The starting design is a 63-residue, three-helix minibinder directed at an AB hydrolase-1 domain-containing protein from Pseudomonadota. All structures and binding effects described here are computed, and none is measured.

Target: MDMIGKLGFGTVELMGFLLGGFVAQDIALKAPGRVRKLILTGTGPAGGAGIERVGAVSWPLILKGMLTLRDPKTYLFFTSTPNGRRAANDFLARLKERKLDRDKGPTPRAFLRQLAAIKAWGRQAPQDLGRIRIPVLVANGDNDIMVPTSNSRDLARRIPNADLVIYEDAGHGGIFQYHAEFVPKALAFLAA

Starting design: GKTPEENARDFVRALANPDSSEEERMDAMMGLYRAIKTKYKDLSPDEQAEVHAELMEEFRAKL

A model of the two together, with the target as the first chain:
């Protein structure tokens, strides 16, 4: 999970995916004058529905990936439709073509810490998202099983100045599947 | 060491047991990963497909 900031004089623009989205929300709430725009992808609010159950959802799909000799992201990030399977194959092929991060998976201990952090976020009391007054872009697939898509709709509803994009027949990896649409949208959002 | 099949059964048991910790599930996953990596390292694509078919048949109901 990633959080990308662009530094400027006194303020930053933040983009977060999953855990990076949790951190980005915290930063926007704890340092409100330091964040001028926020992009939240594949993520959800503190206490969001289903987030606590990420382990129960993920482990069976990790097992499935191992037994089918496929990268578990195939099942974790993408839908099982023909479109979703093509998206998974394309995504994994793009990762393989880079060749620069072959030793880059999280260690078992780091993975467990990430899992614990996600579950803790899901158990946390709701934050006052109405205090996030800056422009926010929220994006996800319409069938995110890791962080149920209802959480993205929840973020967009509760944050006063939010735009919502939901990609059809897409999961947790929706922004990767629809990168040709997402990237220009995100850049236009940041430029405005 | 355990076969991939034995490790897969251990992983399934860890998933089915509500008292299993996340660490226990990770340990089971890593056992399976190492067993698969060891068994498949020298296999041709056709041989890998045969092993894959056998594993899938045993664990089809769990997927």
């Amino acid at each position: 999970m990633d959080m990308i900031g662009k530094l400027g004089f006194g303020t930053v623009e933040l983009m977060g995916f999953l855990l990076g989205g949790f951190v980005a929300q915290d930063i926007a709430l704890k340092a409100p004058g330091r964040v001028r725009k926020l992009i939240l992808t594949g993520t959800g609010p503190a206490g969001g529905a289903g987030i606590e159950r990420v382990g129960a959802v993920s482990w069976p799909l990790i097992l499935k990936g191992m037994l089918t000799l496929r990268d578990p992201k195939t099942y974790l990030f993408f839908t099982s439709t023909p479109n979703g399977r093509r998206a998974a194959n394309d995504f994994l092929a793009r990762l393989k073509e880079r060749k620069l991060d072959r030793d880059k998976g999280p260690t078992p201990r780091a993975f467990l810490r990430q899992l614990a952090a996600i579950k803790a976020w899901g158990r946390q009391a709701p934050q006052d998202l109405g205090r996030i007054r800056i422009p926010v872009l929220v994006a996800n697939g319409d069938n995110d099983i890791m962080v149920p898509t209802s959480n993205s709709r929840d973020l967009a509803r509760r944050i006063p100045n939010a735009d919502l994009v939901i990609y059809e027949d897409a999961g947790h990896g929706g922004i990767f599947q629809y990168h040709a649409e997402f990237v220009p949208k995100a850049l236009a959002f940041l430029a405005a | 060491g355990k076969t991939p099949e034995e490790n897969a059964r251990d992983f399934v048991r860890a998933l089915a047991n509500p008292d299993s910790s996340e660490e226990e599930r990770m340990d089971a996953m890593m056992g399976l990963y190492r067993a698969i990596k060891t068994k498949y390292k020298d296999l041709s694509p056709d041989e890998q497909a045969e092993v894959h078919a056998e594993l899938m048949e045993e664990f089809r109901a769990k997927l």

The binder lies across a largely nonpolar, helical surface of the target. From helix 1, F11 touches target W59 and L63, and L15 touches W59 and P60. In helix 2, E22 hydrogen-bonds to target W59 and forms a salt bridge with K119, while R25, M26 and M29 surround the same tryptophan. Further along, binder L32 and I36 meet target M66, and Y40 reaches L69. Helix 3 sets H52, M56 and F59 against the target stretch from L67 to L69. Each trial modifies the baseline, the best design up to that point.

## Trial 1: F11I

F11I lowers predicted affinity. In the baseline, the helix 1 phenylalanine rests on target W59 and L63, whereas the variant has no reliably modelled binding position. Isoleucine is also hydrophobic, but it is shorter and branched near the backbone, so it may not fill the space the ring occupies.

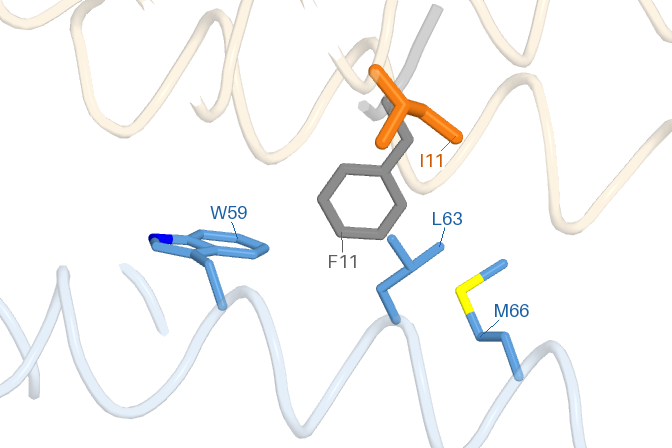
F11I near target W59, L63 and M66, with the old side chain in gray, the new one in orange and target residues in blue. Only one of the repeated predictions is pictured each time, with dashes for its possible hydrogen bonds; the text goes by what most predictions agree on, which may be fewer bonds.

## Trial 2: R25A/I36D/L63I

R25A/I36D/L63I is predicted to diminish binding sharply, and the variant's placement is uncertain. In helix 2, alanine removes the long side chain lying on target W59, and aspartate puts a charge where isoleucine met target M66. Either could be costly. The binder's terminal L63 only grazes target L67 in the baseline, but the three effects cannot be separated.

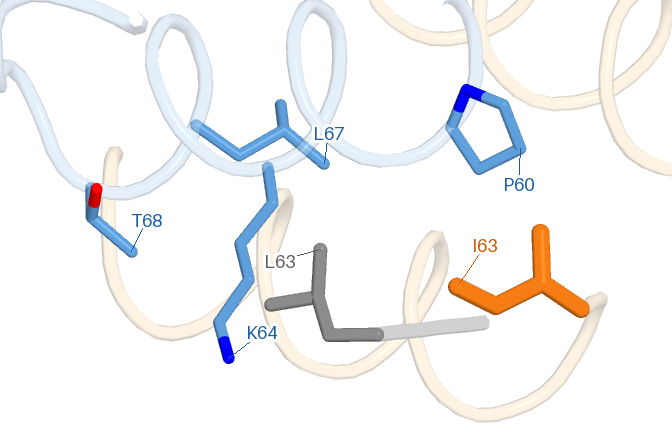
Binder L63I near target P60, K64, L67 and T68, with the variant laid onto the earlier pose.

## Trial 3: E22D/E23Y

With E22D/E23Y, predicted affinity is higher, and this design becomes the baseline. The shorter aspartate keeps the hydrogen bond to target W59, the contact with L115 and the salt bridge with K119. Y23 touches target L112 more lightly than the glutamate did, while binder H52 and L63 gain packing against target L67. These small shifts do not show which replacement supplies the benefit.

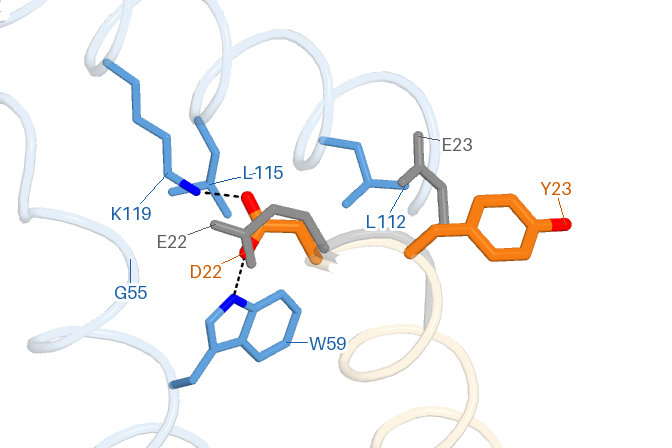
E22D/E23Y beside target G55, W59, L112, L115 and K119.

## Trial 4: Y23W

Predicted affinity is lower with Y23W. The larger ring, near the start of helix 2, turns a marginal contact with target L112 into a fuller one. The contacts therefore do not explain the loss, and more packing here is not in itself an advantage.

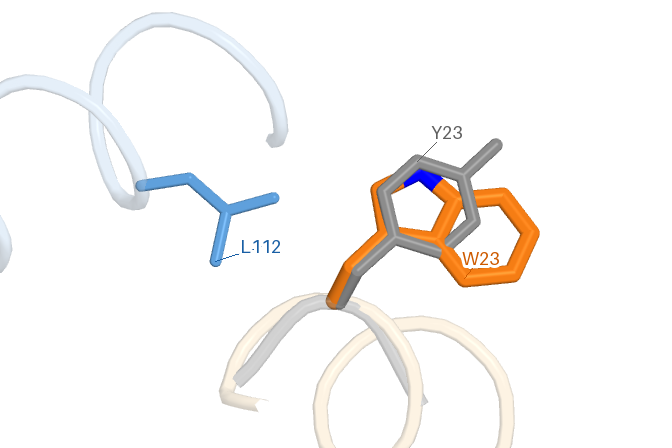
Y23W beside target L112.

## Trial 5: G31A

G31A leaves predicted affinity essentially unchanged and is not carried forward. Neither glycine nor alanine at this helix 2 position makes a persistent contact with the target. Elsewhere, binder Y23 settles against target L112, while binder M30 loses its contact with P108.

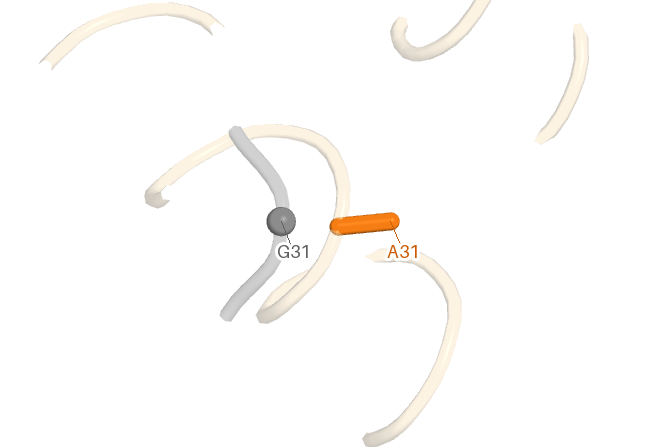
G31A, with no target residue close enough to be drawn.

## Trial 6: Y40R/L55I

Y40R/L55I produces a large drop in predicted affinity. At the end of helix 2, tyrosine lies against target L69, but arginine finds no lasting partner. In helix 3, isoleucine retains the contact that L55 makes with target L67, and the binder's terminal L63 loses touch with target K64. Exchanging a ring for a flexible, charged side chain beside a leucine is a plausible cause, although L55I may contribute.

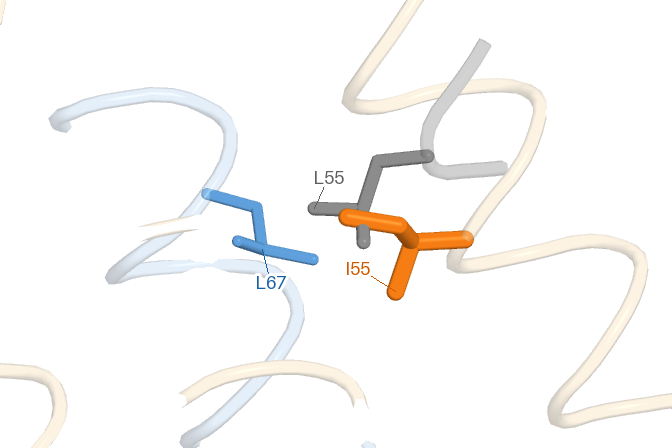
L55I beside target L67, with the old binder laid onto the new pose.

## Trial 7: F11D/R25Y/Y33H

Predicted affinity is far lower for F11D/R25Y/Y33H, which cannot be placed on the target with confidence. Aspartate brings a charge to the nonpolar site that F11 occupies beside target W59 and L63. R25Y alters another neighbor of W59, and Y33H changes a residue that only brushes target M66. Losing the phenylalanine is a likely factor, given trial 1, but it is not isolated here.

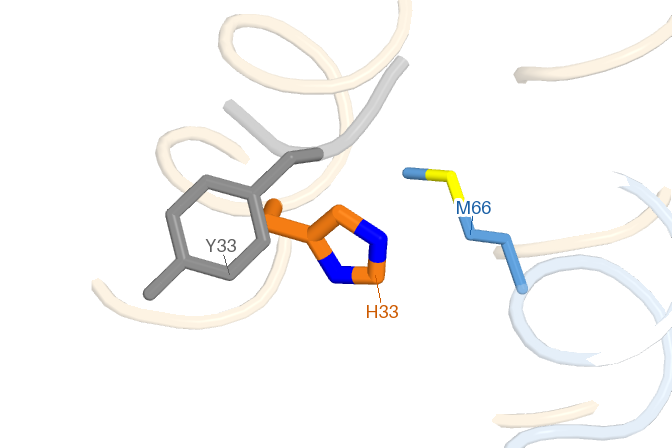
Y33H near target M66, with the variant laid onto the earlier pose.

## Trial 8: M26K/L63V

M26K/L63V is expected to diminish binding greatly and yields no dependable binding position. Binder M26 sits among target W59, P108, F111 and L112, a nonpolar pocket that probably accommodates a charged lysine poorly. Valine also shortens the terminal residue that contacts target K64 and L67, so the loss belongs to the pair.

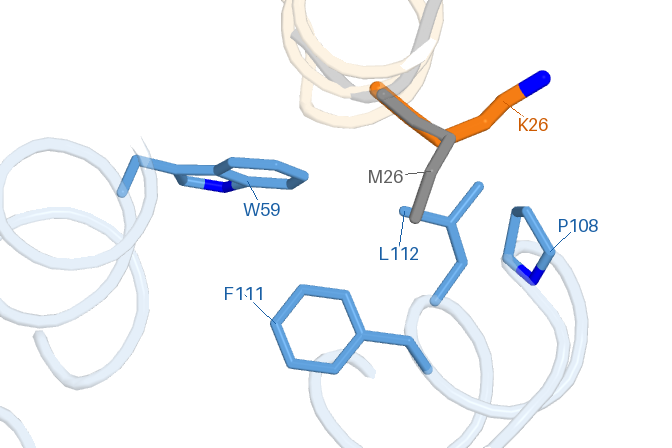
M26K among target W59, P108, F111 and L112.

## Trial 9: D22L/M29V

With D22L/M29V, predicted affinity falls steeply, and the modelled arrangement is unreliable. Leucine can form neither the hydrogen bond to target W59 nor the salt bridge with K119 that aspartate provides. Valine has less reach than the methionine spanning target W59, I62 and M66. Either helix 2 replacement could account for the result.

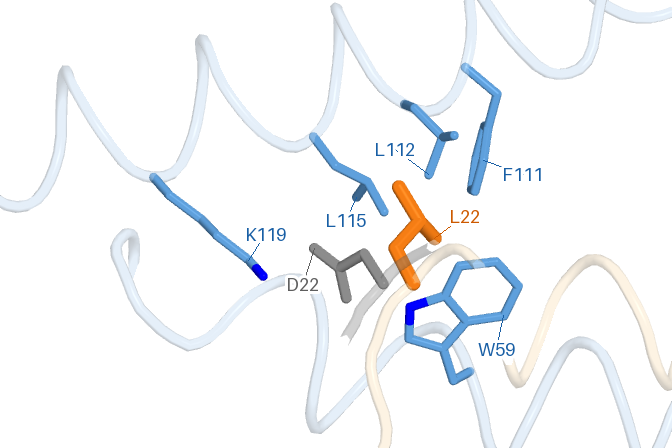
D22L near target W59, F111, L112, L115 and K119, with the variant laid onto the earlier pose.

## Trial 10: F11Y

F11Y makes predicted affinity much lower, again without a well-defined placement. The only addition is a hydroxyl on the ring that meets target W59 and L63. Together with F11I and the variant containing F11D, this suggests that the position needs both the shape and the nonpolar character of phenylalanine, whether for target contact or for the binder's own packing.

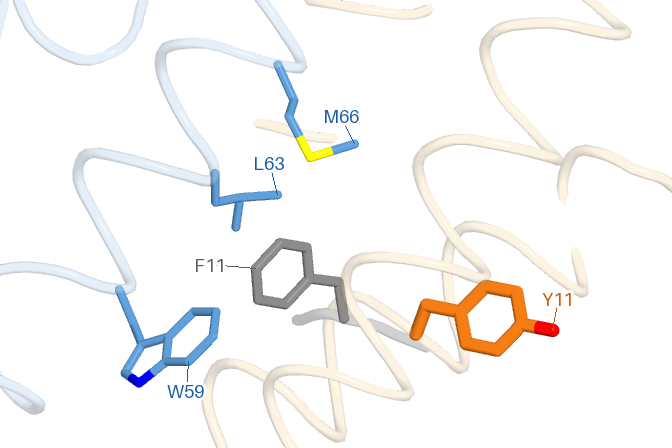
F11Y near target W59, L63 and M66.

## Trial 11: M26L/M56N

M26L/M56N is predicted to diminish binding severely, leaving the variant's position in doubt. Leucine keeps position 26 hydrophobic, but its branched shape may fit less well among target W59, P108, F111 and L112. In helix 3, polar asparagine replaces a methionine lying on target L67 and T68. Neither replacement is tested alone.

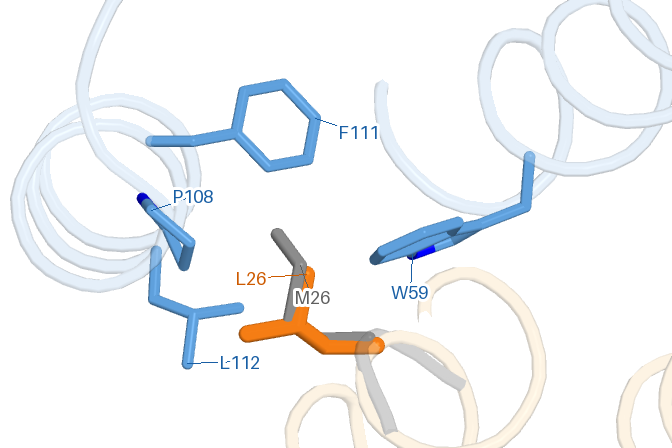
M26L among target W59, P108, F111 and L112.

## Trial 12: Y23E/H52F/F59Q

Y23E/H52F/F59Q is predicted to boost binding and becomes the baseline. The binder shifts on the target. H52 had hydrogen-bonded to the backbone of target M66, L67 and L69, whereas F52 lies on the nonpolar side chains of P60, L63 and L67. Binder Q59 gives up the phenylalanine's contact with target L67, and the restored E23 only skims L112, as tyrosine did.

In the new position, binder D22 packs against target W59, and R25 reaches G55 and A56. Binder F11 loses contact with target W59 and L63, and L15 also leaves L63. The hydrophobic fit of F52 may drive the gain, but all three replacements arrive together.

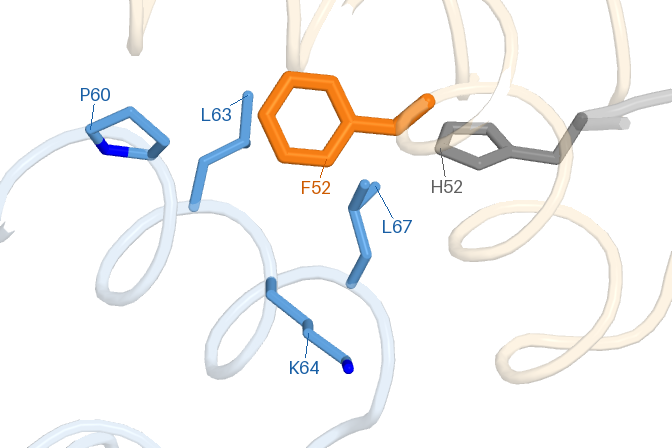
H52F near target P60, L63, K64 and L67, with the old binder laid onto the new pose.

## Trial 13: Y33I/F52L

Predicted affinity is markedly lower with Y33I/F52L. In the shifted baseline, binder Y33 covers target L63, M66 and L67, but isoleucine no longer reaches L67. Likewise, L52 keeps target L63 and L67 but loses P60. The smaller side chains appear to cover this surface less completely than the two rings, though their separate contributions are unknown.

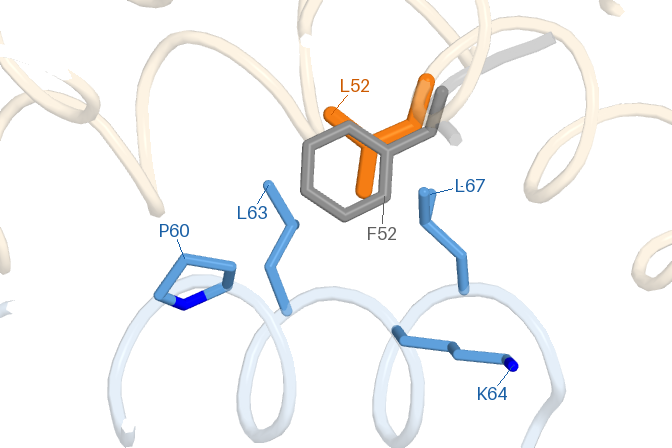
F52L near target P60, L63, K64 and L67.

## Trial 14: K37N

K37N is predicted to diminish binding substantially. The helix 2 lysine makes only glancing contact with target L67, and asparagine makes no consistent contact. So small a change does not explain the size of the loss. Asparagine's weaker tendency to form helices may play a part.

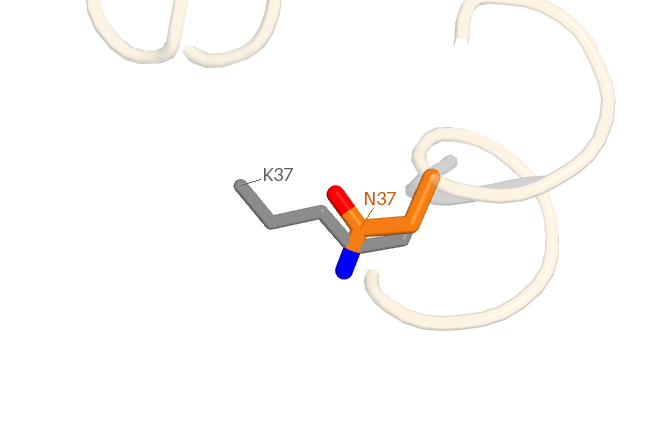
K37N, with the old binder laid onto the new pose and no target residue close enough to be drawn.

## Trial 15: G31A

On the current baseline, G31A gives higher predicted affinity and is retained. Position 31 still has no persistent target contact, so the effect appears indirect. Binder F11 regains target W59 and adds P60, and L15 gains A56, while R25 loses G55 and M56 loses P60. Alanine may steady helix 2 or adjust its packing against helix 1. Because the same replacement is neutral in trial 5, any such benefit seems to depend on the surrounding sequence and binding position.

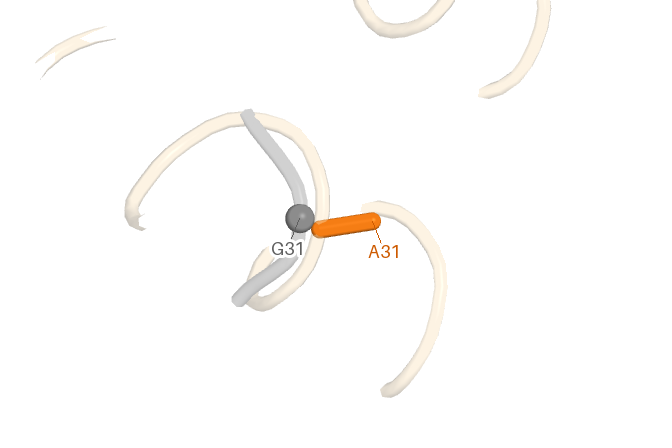
G31A, shown without target residues because none lies close enough.

## What the predictions favor

The best design is that of trial 15, which differs from the start by E22D/G31A/H52F/F59Q. Its predicted affinity is far higher than the starting design's, and its interface is modelled with confidence.

Final design: GKTPEENARDFVRALANPDSSDEERMDAMMALYRAIKTKYKDLSPDEQAEVFAELMEEQRAKL

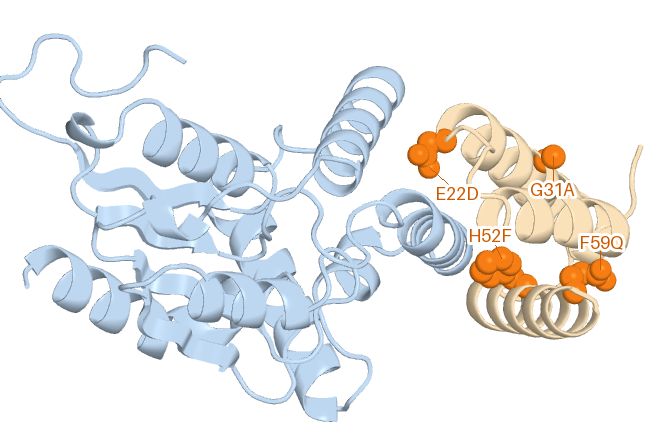
The final complex, with the target in pale blue, the binder in pale orange and side chains that differ from the start as orange spheres.

The predictions favor a binder that encloses target W59 with nonpolar side chains: phenylalanine at 11, leucine at 15 and methionines at 26 and 29, which also reach target L112 and M66, respectively. At the edge of this cluster, an acidic residue at 22 engages target W59 and K119. Binder R25 lies along W59, despite the nearby like charge of K119. The adjoining surface of target P60, L63, M66 and L67 favors broad hydrophobic cover from aromatic Y33 and F52, supported by M30, L32 and I36. Away from the target, alanine is preferred to glycine at 31 in this arrangement.

Single replacements argue against isoleucine or tyrosine at 11, tryptophan at 23 and asparagine at 37. Combined replacements suggest, less directly, avoiding charges at nonpolar contacts, loss of the acid at 22, branched substitutes for the methionines at 26 and 29, and smaller side chains at 33 and 52.